User: The target is a Concanavalin A-like lectin/glucanases superfamily domain-containing protein from Strongyloides.

Target sequence: MKFDYDYDTFFSENFSCSPINCNFNNDNFCEWVSLDDDSDIILTFSMYQMNIKEWSLDNQQKRKNYIYAGNTNNPNDIFILSTQKEVFFNQPSRILFDFYHAGIHGELKVCLNTINECPFSFSSSNLTMNARKWQKGEIIIPNISKHRIFIYASGLINNYFIGFDNIRLVQLNTFKKADCS

Starting minibinder sequence: FDLKKTAKEILKGMSDSEQLDLPSEAYKEVKKAKTKKSREKLFEDLDELTDAAEKVAEKSKNKELQKIVLEGLYFIFGLGFKALVNGSDDDDN

The predicted pose of the binder on its target:
């Protein structure tokens, strides 16, 4: 898989699936939006960005830019981003993304249409060896279809947080860029 | 700052249940990190500390104590993250 060395080409060029593709650089959530109107407990992901002038020399493995959910003391807080509308998937595809969790609590889901249908679901309810490491996640869209996509995090009390980055749509079997509308 | 020695002392203090006030010690380090650059360094140091402590804790026979100690360390790691994202806007001017 060669997505990392094609980074600028994959994200900057095109319009191949602008409703989904996002690397969260430059304080840019791309077309992802928050659900800010229904409840005091629904929050959005926040931006983490390193100053390139101070960072670029020291860390080829560390992420410079990502979004995160957390930094709250309210156990009922829910962090949500969604596509602006239903996205038309014109071929079998995968949605790929990277995620990171800092502790043993918290939950991350990527859901289709509602928060009750989540092909990706991660929970850090037990001590794991994968804490504080960036991991790869995916969901499969096996048929031509329309879906609104949600990124959902919860259970992030105290100092716990989840990072999220590099969400993009690829063709199911080739992992090449996929279009959508 | 000796990360491996500190990690062993933290785990020993927590297992003895004499109080090593780990949150107070973490807050002291956070207060020392007055610039964005120093908060980034602190966060990286806490990440390395937690990794070292996890390796020591993996050899513990007492899994319940291991969990309690690691939850404390993850809390301290999260304090570093909180300081990083909530620190003053531009300390490098």
């Amino acid at each position: 898989m060669k997505f990392d060395y094609d980074y600028d080409t994959f994200f900057s060029e095109n319009f191949s699936c602008s409703p989904i593709n996002c690397n969260f650089n430059n304080d840019n959530f791309c077309e992802w939006v928050s659900l800010d109107d229904d409840s005091d407990i629904i929050l959005t992901f926040s931006m983490y960005q390193m100053n390139i002038k101070e960072w670029s020399l020291d860390n080829q493995q560390k992420r410079k830019n990502y979004i995160y959910a957390g930094n709250t003391n309210n156990p009922n807080d829910i962090f949500i981003l969604s596509t602006q509308k239903e996205v038309f998937f014109n071929q079998p595809s995968r949605i790929l993304f990277d995620f990171y969790h800092a502790g043993i609590h918290g939950e991350l889901k990527v859901c289709l249409n509602t928060i009750n249908e989540c092909p990706f679901s991660f929970s850090s309810s037990n001590l794991t060896m994968n804490a504080r490491k960036w991991q790869k996640g995916e969901i499969i869209i096996p048929n031509i279809s329309k879906h609104r996509i949600f990124i959902y995090a919860s259970g992030l009390i105290n100092n716990y947080f989840i990072g999220f980055d590099n969400i993009r749509l690829v063709q199911l079997n080739t992992f090449k860029k996929a279009d959508c509308s | 700052f000796d990360l491996k020695k500190t990690a062993k002392e933290i785990l020993k203090g927590m297992s003895d249940s004499e109080q090593l006030d780990l949150p107070s010690e973490a807050y002291k380090e956070v207060k020392k990190a007055k610039t964005k650059k120093s908060r980034e360094k602190l966060f990286e140091d806490l990440d390395e500390l937690t990794d070292a402590a996890e390796k020591v804790a993996e050899k513990s026979k007492n899994k319940e104590l291991q969990k309690i100690v690691l939850e404390g360390l993850y809390f301290i790691f999260g304090l570093g993250f909180k300081a990083l994202v909530n620190g003053s806007d531009d300390d490098d001017n």

Model: Every structure and binding outcome discussed here is a computational prediction, not a measurement.

User: What would you expect from the replacement Phe75Asn in the binder?

Model: Expect much stronger binding. In helix 4, Phe75 rests against the target's loop residues Asn158 and Asn159, hydrogen bonding to Asn159 through its backbone. Asn75 still touches Asn158 and bonds to Asn159 with its side chain, so a small amide probably suits this polar loop better than a ring. Binder Tyr74 also gains contact with target Arg132. This design becomes the parent.

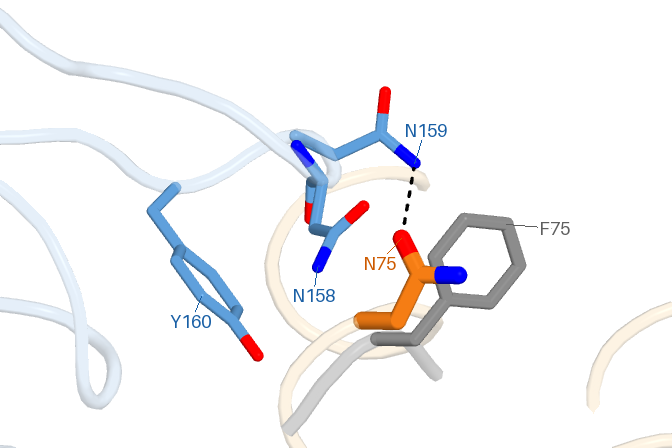
Phe75Asn beside target Asn158, Asn159 and Tyr160, with the old side chain gray, the new one orange and target residues blue. These views use one predicted model apiece and draw its polar contacts as dashes; the text goes by what most predictions agree on, which may be fewer bonds.

User: Does Thr50Val make that parent a weaker binder?

Model: Yes, it is predicted to be weaker. Either side chain at this helix 3 position lies against target Arg132, but with valine, binder Asp47 loses its backbone hydrogen bond to that arginine and Tyr74 loses contact with it. Swapping a hydroxyl for a methyl may unsettle the polar surroundings of Arg132. Thr50 stays.

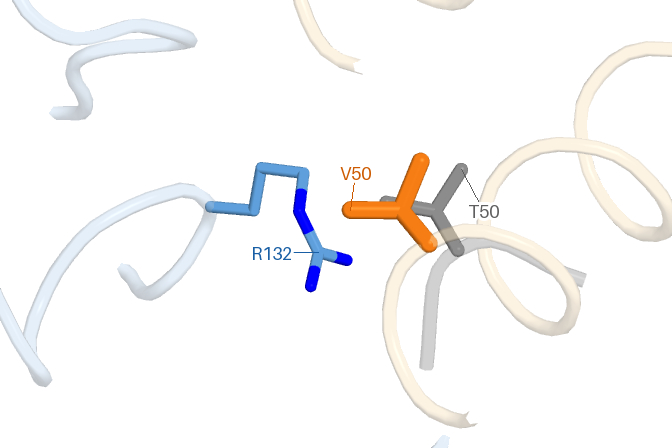
Thr50Val with target Arg132.

User: What does Glu71Asp do to affinity for the target?

Model: It reduces the predicted affinity. The shorter acid in helix 4 keeps the glutamate's contact with target Ile104 and adds a hydrogen bond to Tyr160, while binder Lys82 loses one to target Asn73. That exchange does not clearly explain the decline. The parent keeps Glu71.

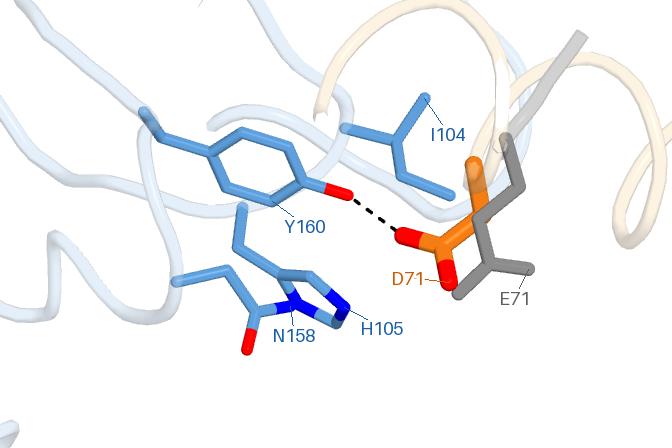
Glu71Asp among target Ile104, His105, Asn158 and Tyr160.

User: Is binding impaired by Gly78Gln?

Model: Yes, the models show it impaired. Gly78, in helix 4, only grazes target Asn159 and Phe161. Glutamine hydrogen bonds to the backbone of target Ala102 and presses against Asn159 and Tyr160, but binder Glu71 and Tyr74 both lose target Ile104. The added bulk probably keeps the helix from seating closely, so glycine remains.

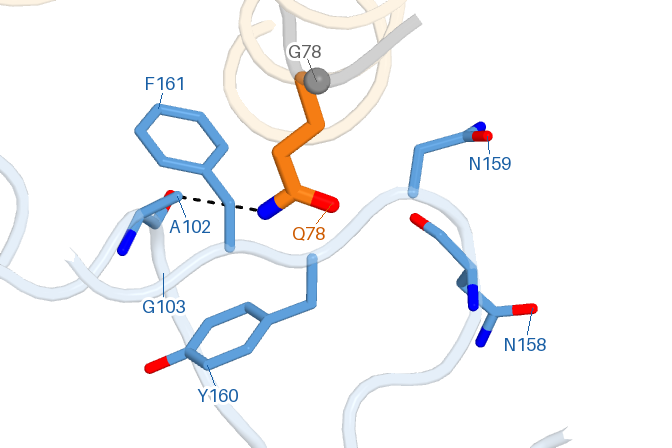
Gly78Gln near target Ala102, Asn159, Tyr160 and Phe161.

User: True or false: Glu54Gln strengthens binding.

Model: False; predicted binding gets weaker. Glu54, in helix 3, forms a salt bridge with target Arg132, whereas the neutral glutamine offers only a hydrogen bond. Binder Lys36 and Glu44 also part from target Met50 and Trp55, respectively. The negative charge appears to matter, and Glu54 is retained.

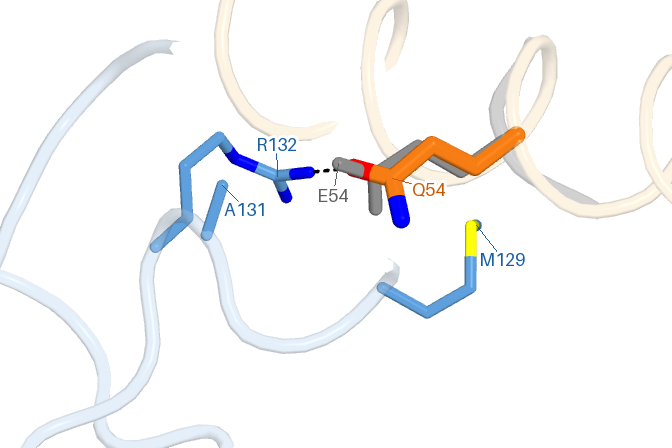
Glu54Gln with target Met129, Ala131 and Arg132.

User: What would you expect if Val85Ala were applied to the parent?

Model: Expect stronger binding, probably. Toward the end of helix 4, Val85 touches target Tyr48 and Tyr68, and alanine keeps only Tyr48. Binder Glu71 gains a backbone hydrogen bond to target Tyr160, while Lys82 and Asn86 lose their bonds to target Asn73 and Asn71. The contacts give no clear reason for the gain, though a smaller residue that favors helices may settle more easily here. Ala85 joins Asn75 in the new parent.

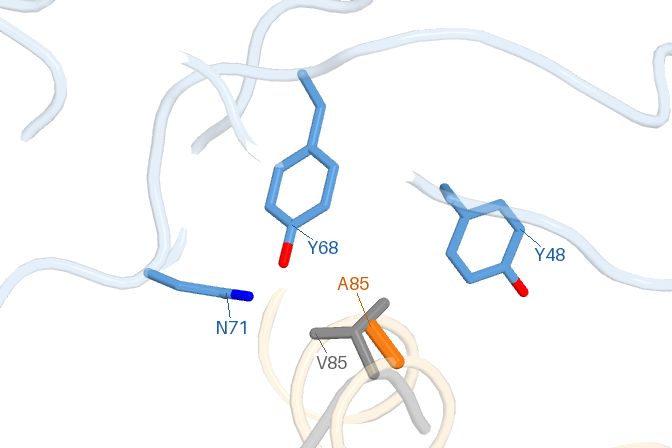
Val85Ala beside target Tyr48, Tyr68 and Asn71.

User: Can you tell me whether Lys82Phe weakens the binder?

Model: It is predicted to be stronger, in fact. Lys82, in helix 4, leans only on target Asn71. Phenylalanine keeps that contact and spreads across Tyr68, Gly70, Asn159 and Phe161. A broad ring meeting this partly aromatic patch plausibly outweighs the loss of binder Glu71's backbone bond to target Tyr160 and of some contact between binder Asn75 and target Asn158. The parent now carries Asn75, Phe82 and Ala85.

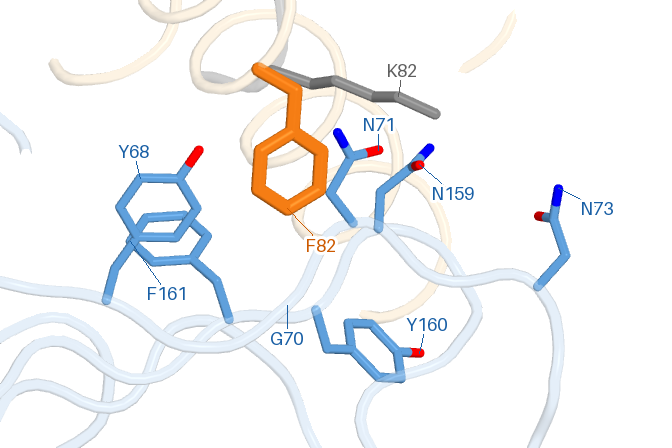
Lys82Phe among target Tyr68, Gly70, Asn71, Asn159 and Phe161.

User: How does Phe81Tyr affect affinity?

Model: It reduces the computed affinity sharply. Phe81, in helix 4, nestles among the target's aromatic strand residues Tyr48, Tyr66, Tyr68 and Phe161. Tyrosine hydrogen bonds to target Asp58 and Tyr66 but leaves Tyr48 and Tyr68. The binder shifts position, and its Leu84 and Ala85 lose target Met50 and Tyr48. The hydroxyl seems to find partners only by drawing the ring out of its aromatic seat. Phe81 stays.

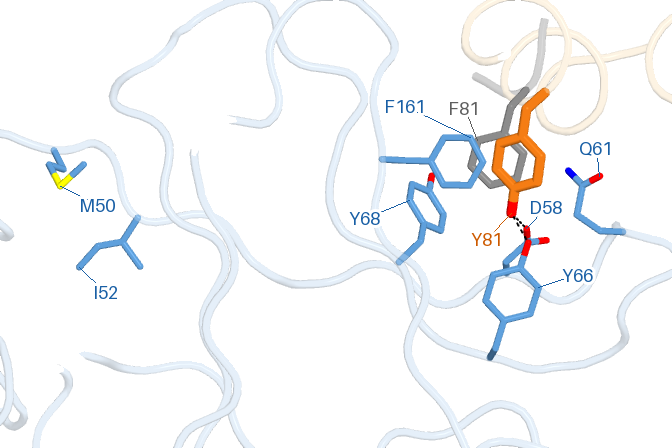
Phe81Tyr with target Asp58, Gln61, Tyr66, Tyr68 and Phe161.

User: Does Leu70Phe impair binding in the next round?

Model: Yes, modelled binding is impaired. Leu70, in helix 4, makes a hydrophobic contact with the target's loop residue Leu127. Phenylalanine hardly reaches that leucine, and binder Lys67 loses it too. The rigid ring apparently fits less well than a branched aliphatic chain, so the parent is unchanged.

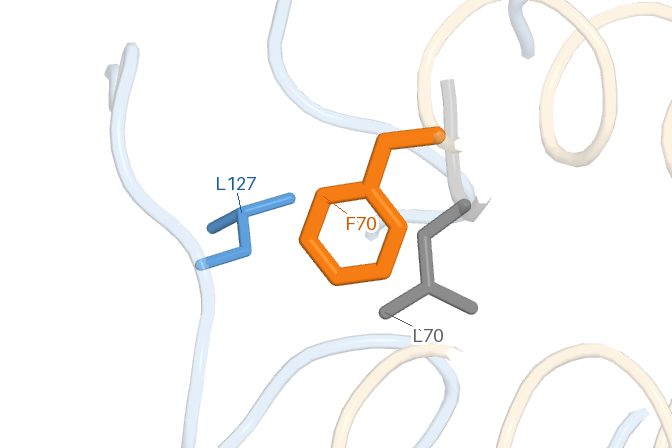
Leu70Phe next to target Leu127.

User: True or false: Asn75Thr improves binding to the target.

Model: False; binding is predicted to weaken. In the current parent, Asn75 hydrogen bonds to the backbone of target Asn158 and holds Asn159 through both its own backbone and its side chain. Threonine preserves all of this except the side-chain bond to Asn159. Since asparagine also outperforms phenylalanine here, the amide's reach and its ability to both donate and accept likely matter more than polarity alone. Asn75 is kept.

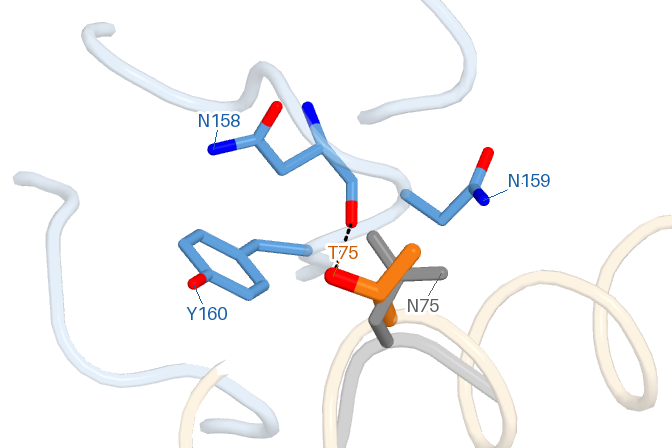
Asn75Thr beside target Asn158, Asn159 and Tyr160.

User: What should I expect from Lys67Arg?

Model: Expect roughly unchanged binding. Lys67, in helix 4, lies along target Leu127, whereas arginine hydrogen bonds to the backbone of target Ser125. Elsewhere, binder Asn86 gains a bond to target Tyr68 and binder Leu84 loses target Met50. These trades seem to cancel, and the parent retains lysine.

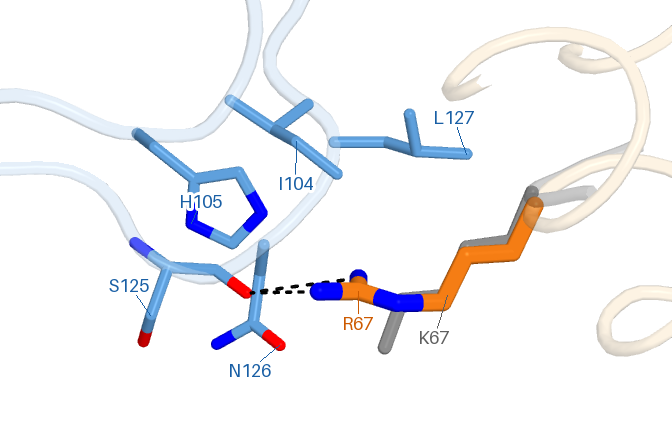
Lys67Arg near target Ser125, Asn126 and Leu127.

User: Would Phe82Val make this a weaker binder?

Model: Yes, a far weaker one according to the predictions. Valine touches only target Asn71, giving up the ring's contacts with Tyr68, Gly70, Asn159 and Phe161. Binder Leu84 gains contact and a backbone hydrogen bond with target Tyr48, without making up the deficit. Together with the lysine result, this suggests that position 82 needs the breadth of a ring, and that being hydrophobic is not enough. Phe82 remains.

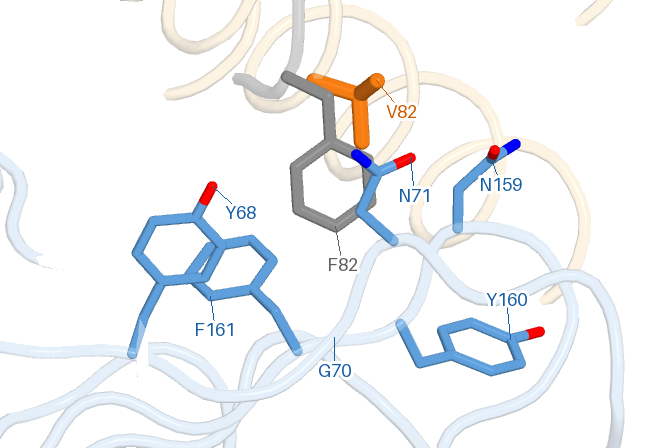
Phe82Val among target Tyr68, Gly70, Asn71, Asn159 and Phe161.

User: What does Asp21Lys do to affinity?

Model: It leaves predicted affinity about where it is. Neither residue at this helix 2 position makes lasting contact with the target, which probably explains why reversing the charge matters so little. Binder Phe43 and Phe81 pick up target Ile52 and binder Lys67 loses target Leu127, with no net benefit. The replacement is not carried forward.

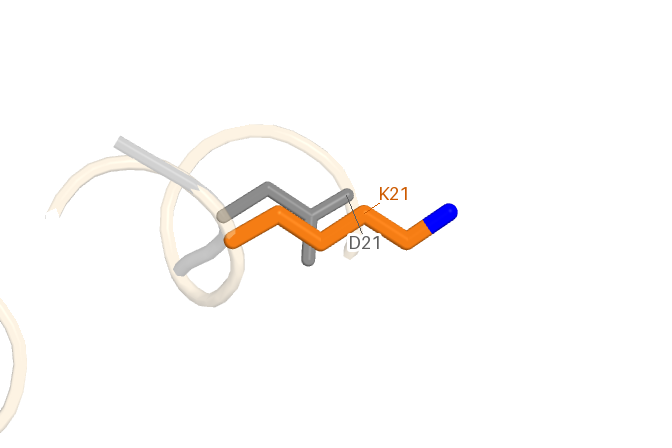
Asp21Lys, with no target residue close enough to be drawn.

User: Is binding impaired by Asn86Gln?

Model: No, it is preserved in the models. In this parent, Asn86 of helix 4 only brushes target Tyr68 and Asn71, and glutamine just skims Asn71. Lengthening an amide at the fringe of the interface seems to change little, so Asn86 stays.

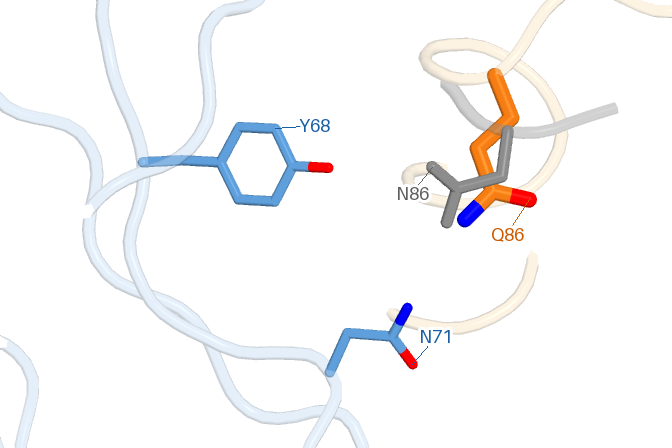
Asn86Gln with target Tyr68 and Asn71.

User: True or false: Asp51Gln strengthens binding.

Model: False; computed binding is essentially unchanged. Asp51, in helix 3, has only slight contact with target Arg132, and glutamine is similarly loose against Arg132 and Asn59. Binder Asp47 and Asn86 gain hydrogen bonds to target Asn59 and Tyr68, while binder Leu84 loses target Met50. Unlike Glu54, this acid forms no salt bridge with Arg132, which may be why its charge is dispensable. The parent stands.

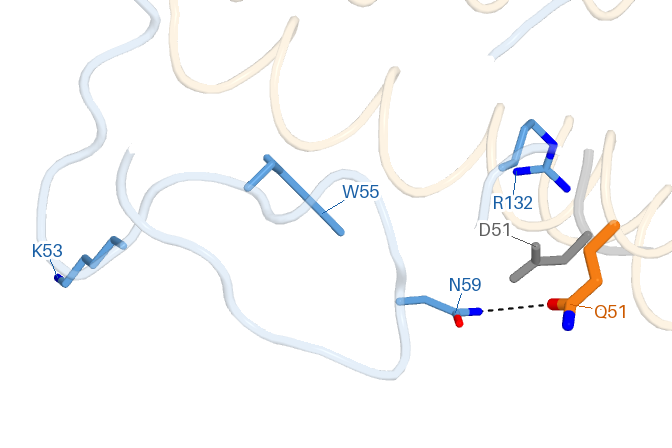
Asp51Gln near target Lys53, Trp55, Asn59 and Arg132.

User: Which design is best overall, and what does this target want from a binder?

Model: The best combines Phe75Asn, Val85Ala and Lys82Phe. It is predicted to bind much more strongly than the starting design, with a confidently modelled interface.

Final sequence: FDLKKTAKEILKGMSDSEQLDLPSEAYKEVKKAKTKKSREKLFEDLDELTDAAEKVAEKSKNKELQKIVLEGLYNIFGLGFFALANGSDDDDN

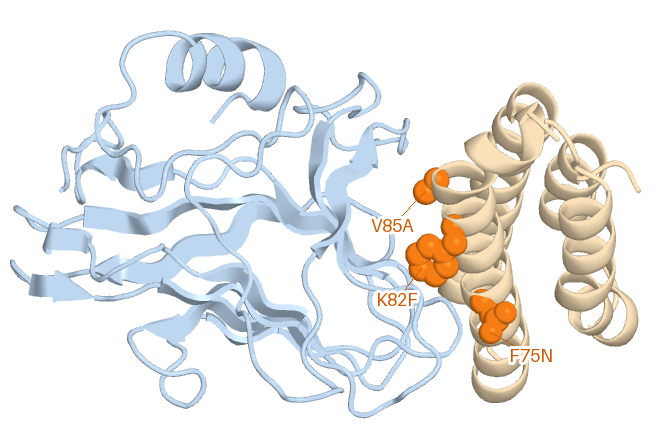
The whole final complex, with the target pale blue, the binder pale orange and the side chains that differ from the start as orange spheres.

The predictions favor an interface carried mainly by helix 4. Phenylalanines at binder positions 81 and 82 cover the target's aromatic surface around Tyr68 and Phe161, with Phe77 also meeting Phe161. Asparagine is preferred at 75, where it hydrogen bonds to the target's Asn158 and Asn159 loop. Small residues do better at 78 and 85, as glycine and alanine. Binder Leu70 suits target Leu127, and Glu71 and Tyr74 lie against target Ile104. From helix 3, Asp47 and Glu54 form salt bridges with target Arg132, with Thr50 alongside.

The predictions argue most strongly against adding a hydroxyl to Phe81 or shrinking Phe82 to valine. They also disfavor a ring at 70 or 75, threonine at 75, glutamine at 78, a shorter acid at 71, valine at 50 and loss of the charge at 54. Positions 21, 51, 67 and 86 tolerate the replacements tried. New hydrogen bonds alone are a poor guide, since those at 71, 78 and 81 all come with weaker predicted binding.